Nanobody variants against a Flavobacteriales plasmid stabilization protein

A phenylalanine on one of the target's helices is the most distinctive residue of this site, which also takes in nearby aliphatic and polar residues and a strand near the N terminus. The target is a plasmid stabilization protein from Flavobacteriales, and the binder is a 123-residue nanobody. All structures and outcomes here are computed predictions, and none has been tested by experiment.

Target sequence: MKREVVITPRAKMEVEEIFNYLETKWNNEVKRKFSNKINSTIQLIVENPELFPISSINKKIRKVVISKQTSLFYHYNIKHIVIVSVFDTRQNPNKLKDLK

Starting binder sequence: DVQLVESGGGLVQPGGSLRLSCAASGFTFSDYSMGWFRQAPGKEREFIGAIFPSGGFEFYAVSEWGRFTISRDNSKNTLYLQMNSLRPEDTAVYYCAALRVASISGKRAYDYWGQGTLVTVSS

Numbering is sequential along each chain and follows no antibody scheme. In the starting model, the binder's CDR2 lies mainly against the target's helices, helped by framework residues Y60 and W65, while CDR3 lies beside the strand. Each variant is built on and compared with the current lead, initially the starting binder.

S105K replaces a CDR3 serine that only grazes target strand residues E4 and V5. Following this mutation, the binder is predicted to bind much less tightly. No reliable pose emerges, so the cause is uncertain, but lysine may be too long to fit beside the strand despite the nearby negative charge.

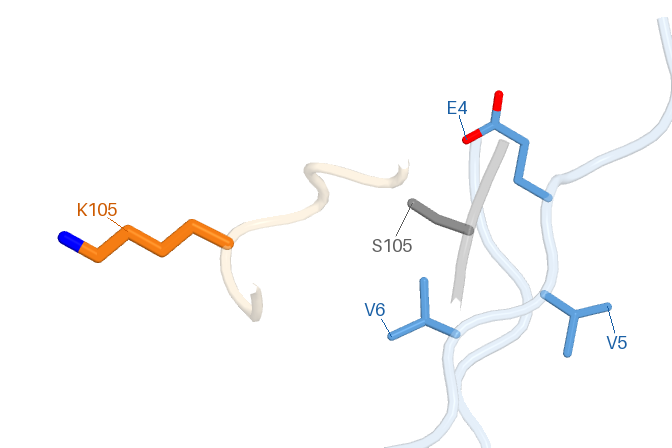
S105K is overlaid on the current lead's pose near target E4, V5 and V6, with the old side chain gray, the new one orange and target residues blue. Only one of the repeated predictions is pictured each time, with dashes for its possible hydrogen bonds; a bond that most other predictions lack is treated as absent in the text.

F52L alters a CDR2 phenylalanine that rests against target I7, K12, V15 and E16. Predicted binding is greatly diminished, and the binder cannot be placed with confidence. Leucine is hydrophobic too, but probably cannot cover the surface between strand and helix as the broad, flat ring does.

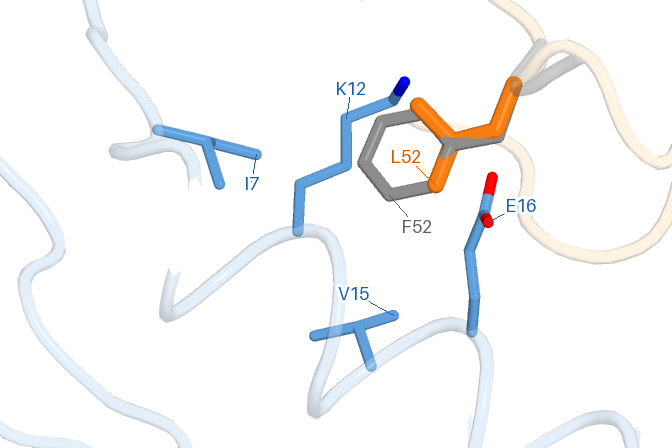
F52L is overlaid on the current lead's pose among target I7, K12, V15 and E16.

F57V+S105N changes both the CDR2 ring lying on target V15, F19 and I38 and the serine near target E4 and V5. The prediction flags a large affinity loss. There is no dependable pose, and although reduced hydrophobic packing is a plausible cause, the effects of the two mutations cannot be separated.

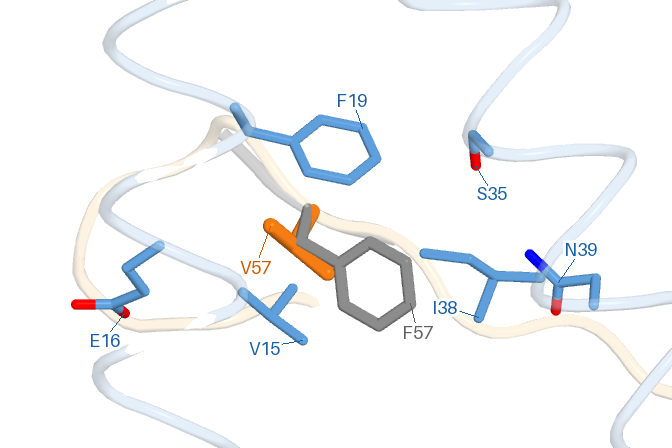
F57V is overlaid on the current lead's pose near target V15, F19, S35 and I38.

E58Y replaces a CDR2 glutamate whose backbone hydrogen bonds to target N39. It is expected to lower affinity. The new contacts are unresolved, but a bulky ring may be hard to accommodate where the main chain approaches the helix so closely.

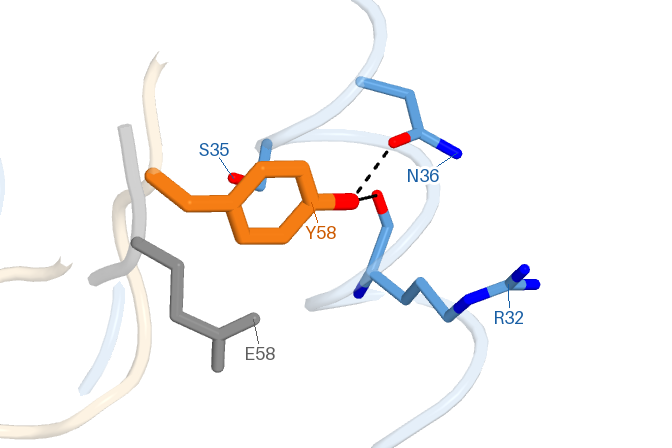
E58Y is shown with target R32, S35 and N36.

A102S adds a hydroxyl to a CDR3 alanine that sits against target P9. With this change, the binder is predicted to bind about as tightly as the current lead, which is retained. Serine keeps the same contact, suggesting that the hydroxyl neither adds nor costs much.

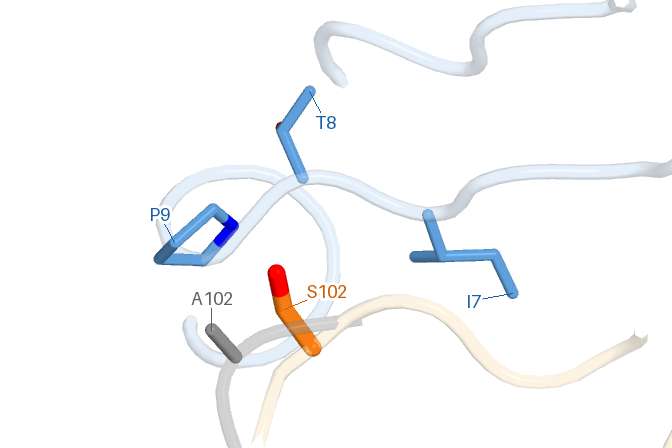
A102S is shown with target I7, T8 and P9.

G106K puts a long, positive side chain on a CDR3 glycine that lightly touches target E4. Modelled binding is diminished, and the pose becomes uncertain. The loop may accommodate lysine poorly, and a nearby glutamate is no guarantee of a useful salt bridge.

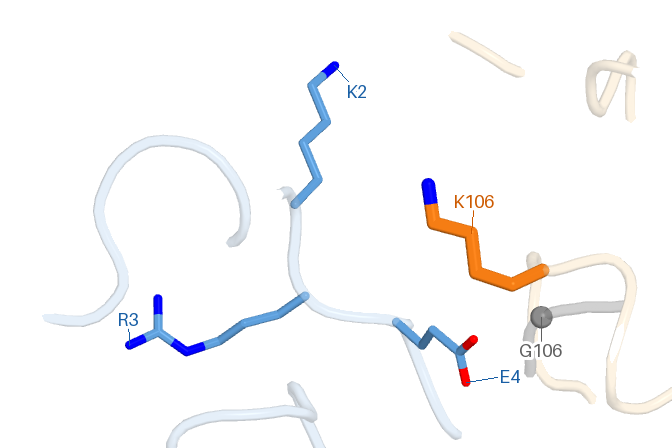
G106K is shown with target K2, R3 and E4.

S105H places an imidazole ring at the serine that skims target E4 and V5. A large loss of affinity is flagged in the prediction. No trustworthy pose is available, but the agreement with S105K suggests that there is little room at this position.

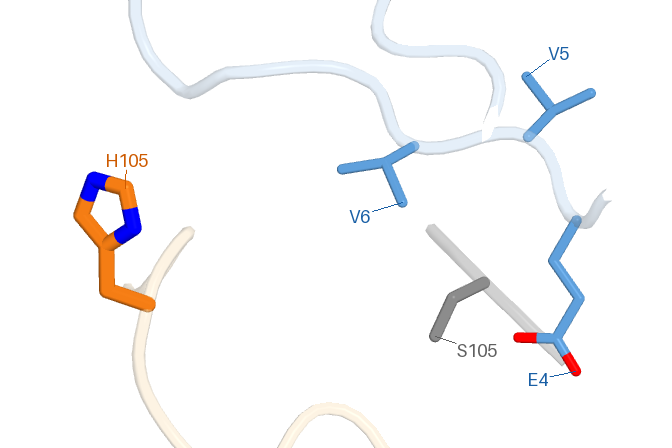
S105H is overlaid on the current lead's pose beside target E4, V5 and V6.

E58A shortens the glutamate whose backbone bonds to target N39. It is expected to raise affinity greatly, and this variant becomes the current lead. The backbone bond persists, while binder S54 gains a backbone hydrogen bond to target E16 and binder F57 gains contact with target S35. Since tyrosine also removes the charge yet fares worse, alanine's small size probably matters, perhaps by letting CDR2 settle against the helices.

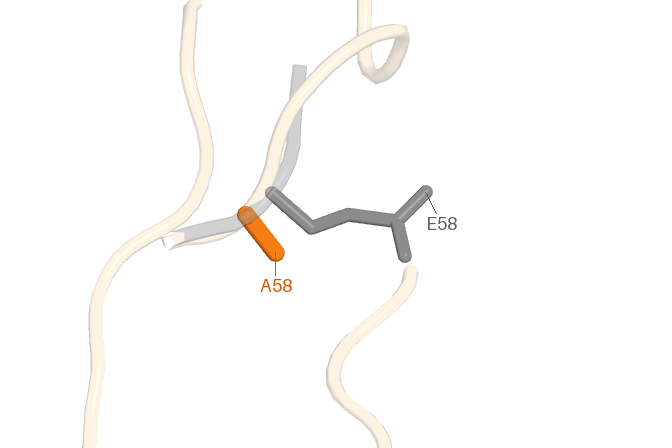
E58A is shown with no target residue close enough to be drawn.

A102Y+G106H enlarges two CDR3 residues: the alanine, which now only brushes target V6, I7, T8 and P9, and the glycine near target E4. After both mutations, predicted binding is about as tight as before, and neither is carried forward. Binder Y102 forms a main-chain hydrogen bond with target I7 and lies against T8 and P9, while binder H106 contacts and hydrogen bonds to target E4. These added contacts do not explain the lack of gain, though they suggest that position 106 need not be glycine.

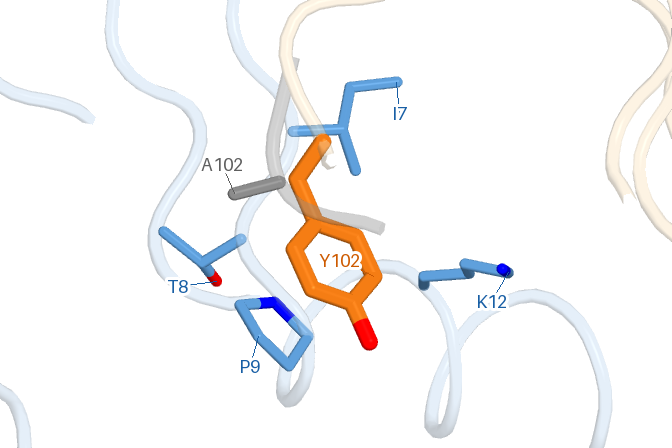
A102Y is shown with target I7, T8, P9 and K12.

D31N+A102F neutralizes a CDR1 aspartate with no persistent target contact and enlarges the alanine beside target V6 through P9. Computed binding is essentially unaffected, and the current lead stands. Binder N31 grazes target K12, binder F102 pairs its backbone with target I7 and rests on P9, and binder S103 gains a hydrogen bond to target E4. Position 102 appears to tolerate varied side chains without clearly benefiting from them.

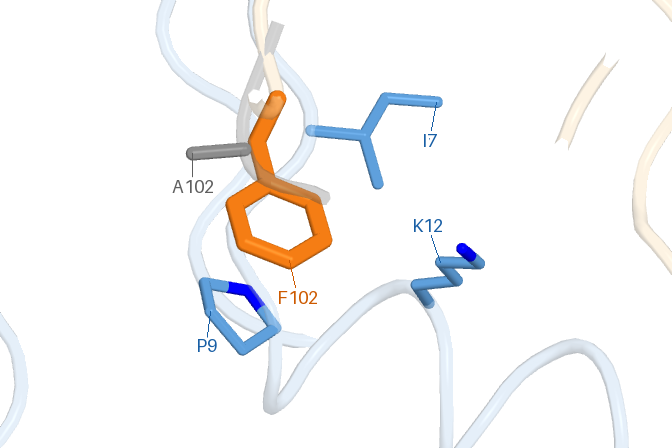
A102F is shown with target I7, P9 and K12.

A58P introduces proline where the binder's backbone bonds to target N39. The prediction points to a large affinity loss, with no settled pose. Proline lacks an amide hydrogen and restricts the main chain, so it may disrupt that bond or distort the segment carrying binder F57 and F59.

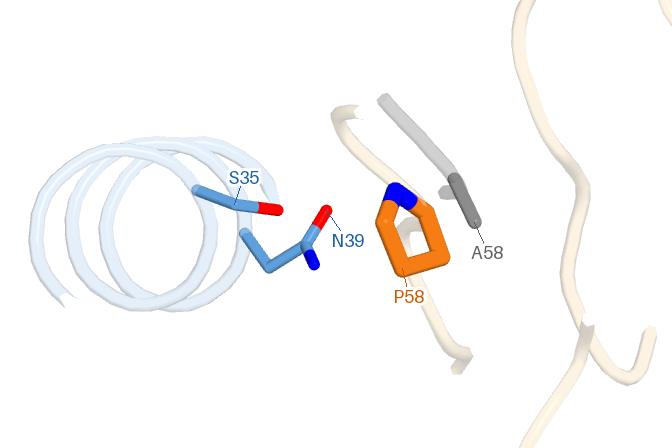
A58P is shown with target S35 and N39.

S103N+S105T changes two CDR3 serines, the first in light contact with target V6 and I7, the second now sharing a backbone hydrogen bond with target V5. The pair is expected to raise affinity and joins E58A in the current lead. Binder N103 hydrogen bonds to target E4 and lies against V6, while binder T105 packs against target V5 and bonds to its backbone. Binder P53 loses its packing with target K12. Modestly larger polar residues seem to fit the strand better, though neither mutation can be credited alone.

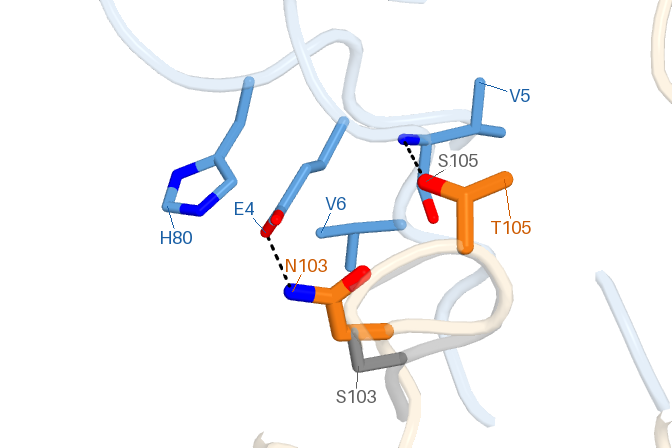
S103N+S105T is shown with target E4, V5, V6 and H80.

F57N substitutes a small amide for the ring covering target V15, F19, S35 and I38. Following this mutation, the binder is predicted to bind far less tightly. Its placement is unreliable, and asparagine is probably too small and polar for this largely hydrophobic patch.

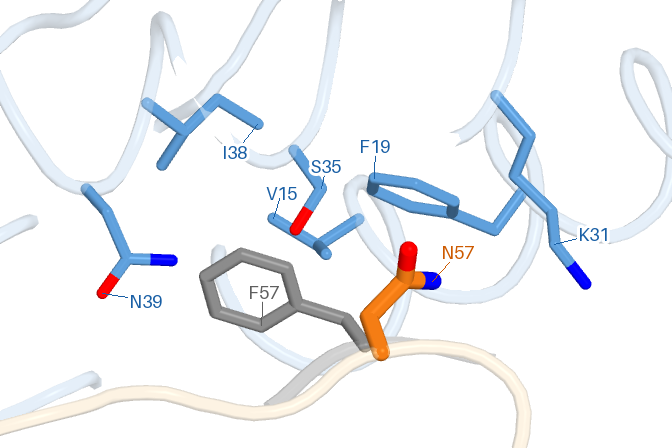
F57N is overlaid on the current lead's pose near target V15, F19, S35 and I38.

F57W enlarges the same ring against target V15, F19, S35 and I38. Predicted binding is sharply diminished. Tryptophan keeps those contacts, reaches target I7 and I42, and hydrogen bonds to target N39. However, binder Y60 loses its backbone bonds to target N39 and Q43, and binder I104 loses its packing against target V5. The indole probably makes room for itself by displacing other parts of the interface.

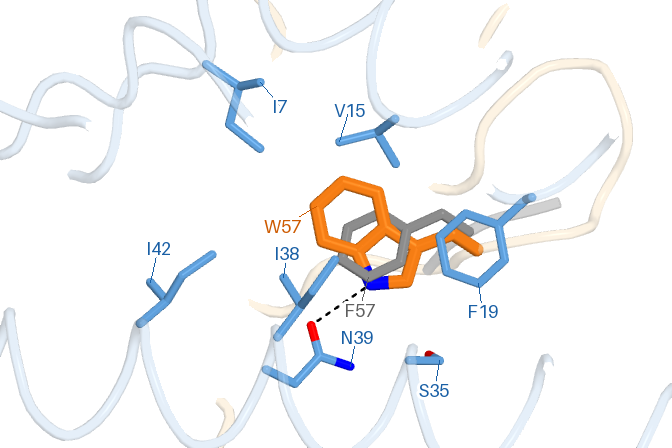
F57W is shown with target I7, V15, F19, S35, I38, N39 and I42.

P53K+T105K replaces a CDR2 proline that grazes target K12 and E16, along with the threonine that bonds to and packs against target V5. A large drop in predicted affinity is flagged, and no clear pose results. The earlier S105K result makes lysine at 105 a likely contributor, while the effect of P53K remains unknown.

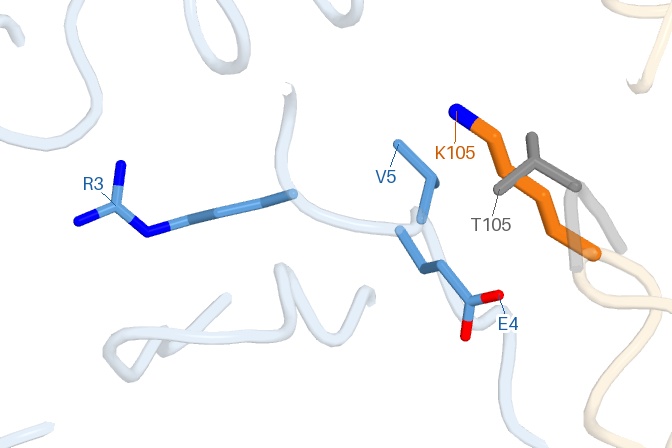
T105K is shown with target R3, E4 and V5.

F57T puts a short, branched side chain in place of the ring on target V15, F19, S35 and I38. It is expected to lower affinity greatly. The new contacts cannot be assigned, but threonine presumably leaves much of the patch uncovered.

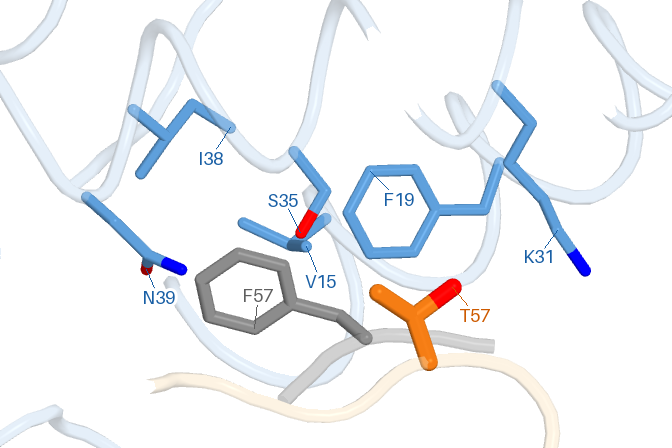
F57T is shown with target V15, F19, K31, S35, I38 and N39.

F52L is now made in the lead carrying E58A+S103N+S105T, where the ring still contacts target I7, K12, V15 and E16. With leucine there, the binder is again predicted to bind much less tightly and has no reliable pose. The gains elsewhere apparently cannot make up for this ring.

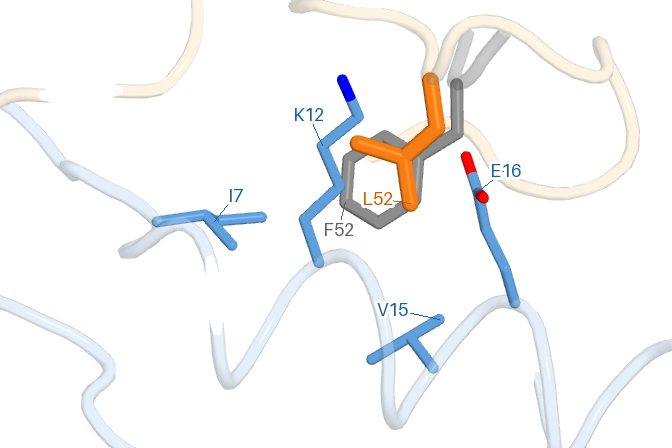
F52L is overlaid on the current lead's pose beside target I7, K12, V15 and E16.

V101G removes the side chain of a CDR3 valine that has no consistent target contact. Predicted binding is greatly enhanced, and the variant becomes the current lead. Glycine itself only brushes target K12, but binder P53 regains its packing against that lysine, and binder F59 trades contact with target V5 for N39 and Q43. The effect is probably indirect, with less bulk or more backbone freedom helping the loops seat.

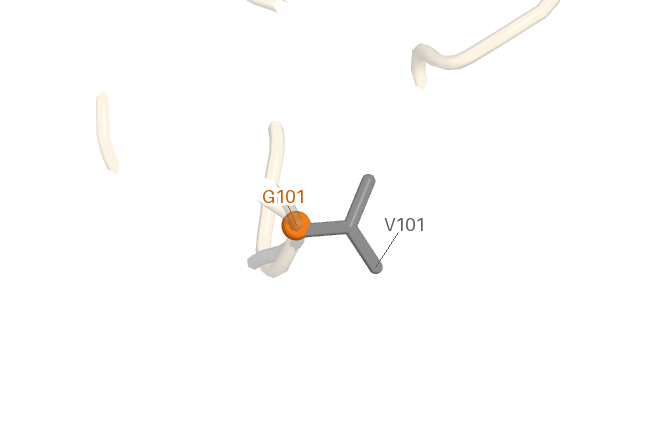
V101G is shown with no target residue near enough to be drawn.

The best design overall carries E58A+V101G+S103N+S105T. It has a confidently modelled interface and is predicted to bind far more tightly than the starting binder.

Final binder sequence: DVQLVESGGGLVQPGGSLRLSCAASGFTFSDYSMGWFRQAPGKEREFIGAIFPSGGFAFYAVSEWGRFTISRDNSKNTLYLQMNSLRPEDTAVYYCAALRGANITGKRAYDYWGQGTLVTVSS

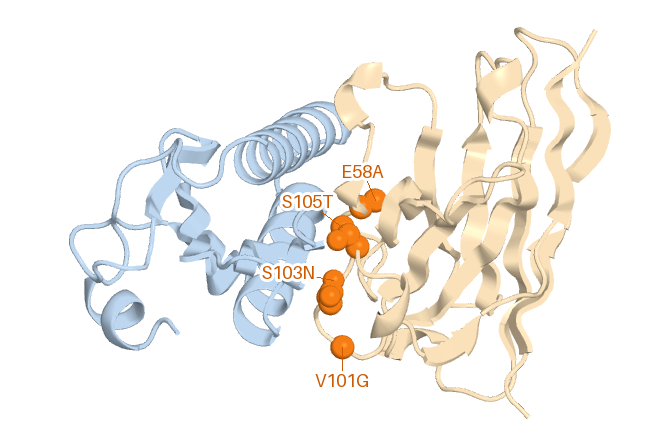
The whole final complex is shown with the target pale blue, the binder pale orange and side chains that differ from the start as orange spheres.

The predictions favor a binder that presents two CDR2 phenylalanines, F52 against target I7, K12, V15 and E16, and F57 against target V15, F19, S35 and I38. Around them, binder S54 hydrogen bonds to target E16, binder F59 rests on target N39, I42 and Q43, and the backbones of binder A58 and Y60 bond to target N39. CDR3 follows the target strand, with the backbones of A102 and I104 pairing with target I7 and V5, respectively. Compact polar residues are favored there, specifically N103 and T105 together, and small residues are favored at binder positions 58 (alanine) and 101 (glycine). Position 102 is permissive.

The predictions disfavor leucine at binder position 52, smaller polar residues or tryptophan at 57, glutamate, tyrosine or proline at 58, lysine or histidine at 105, and lysine at 106. On this target, they favor side chains sized to preserve the aromatic packing and backbone hydrogen bonds over those that simply add contacts.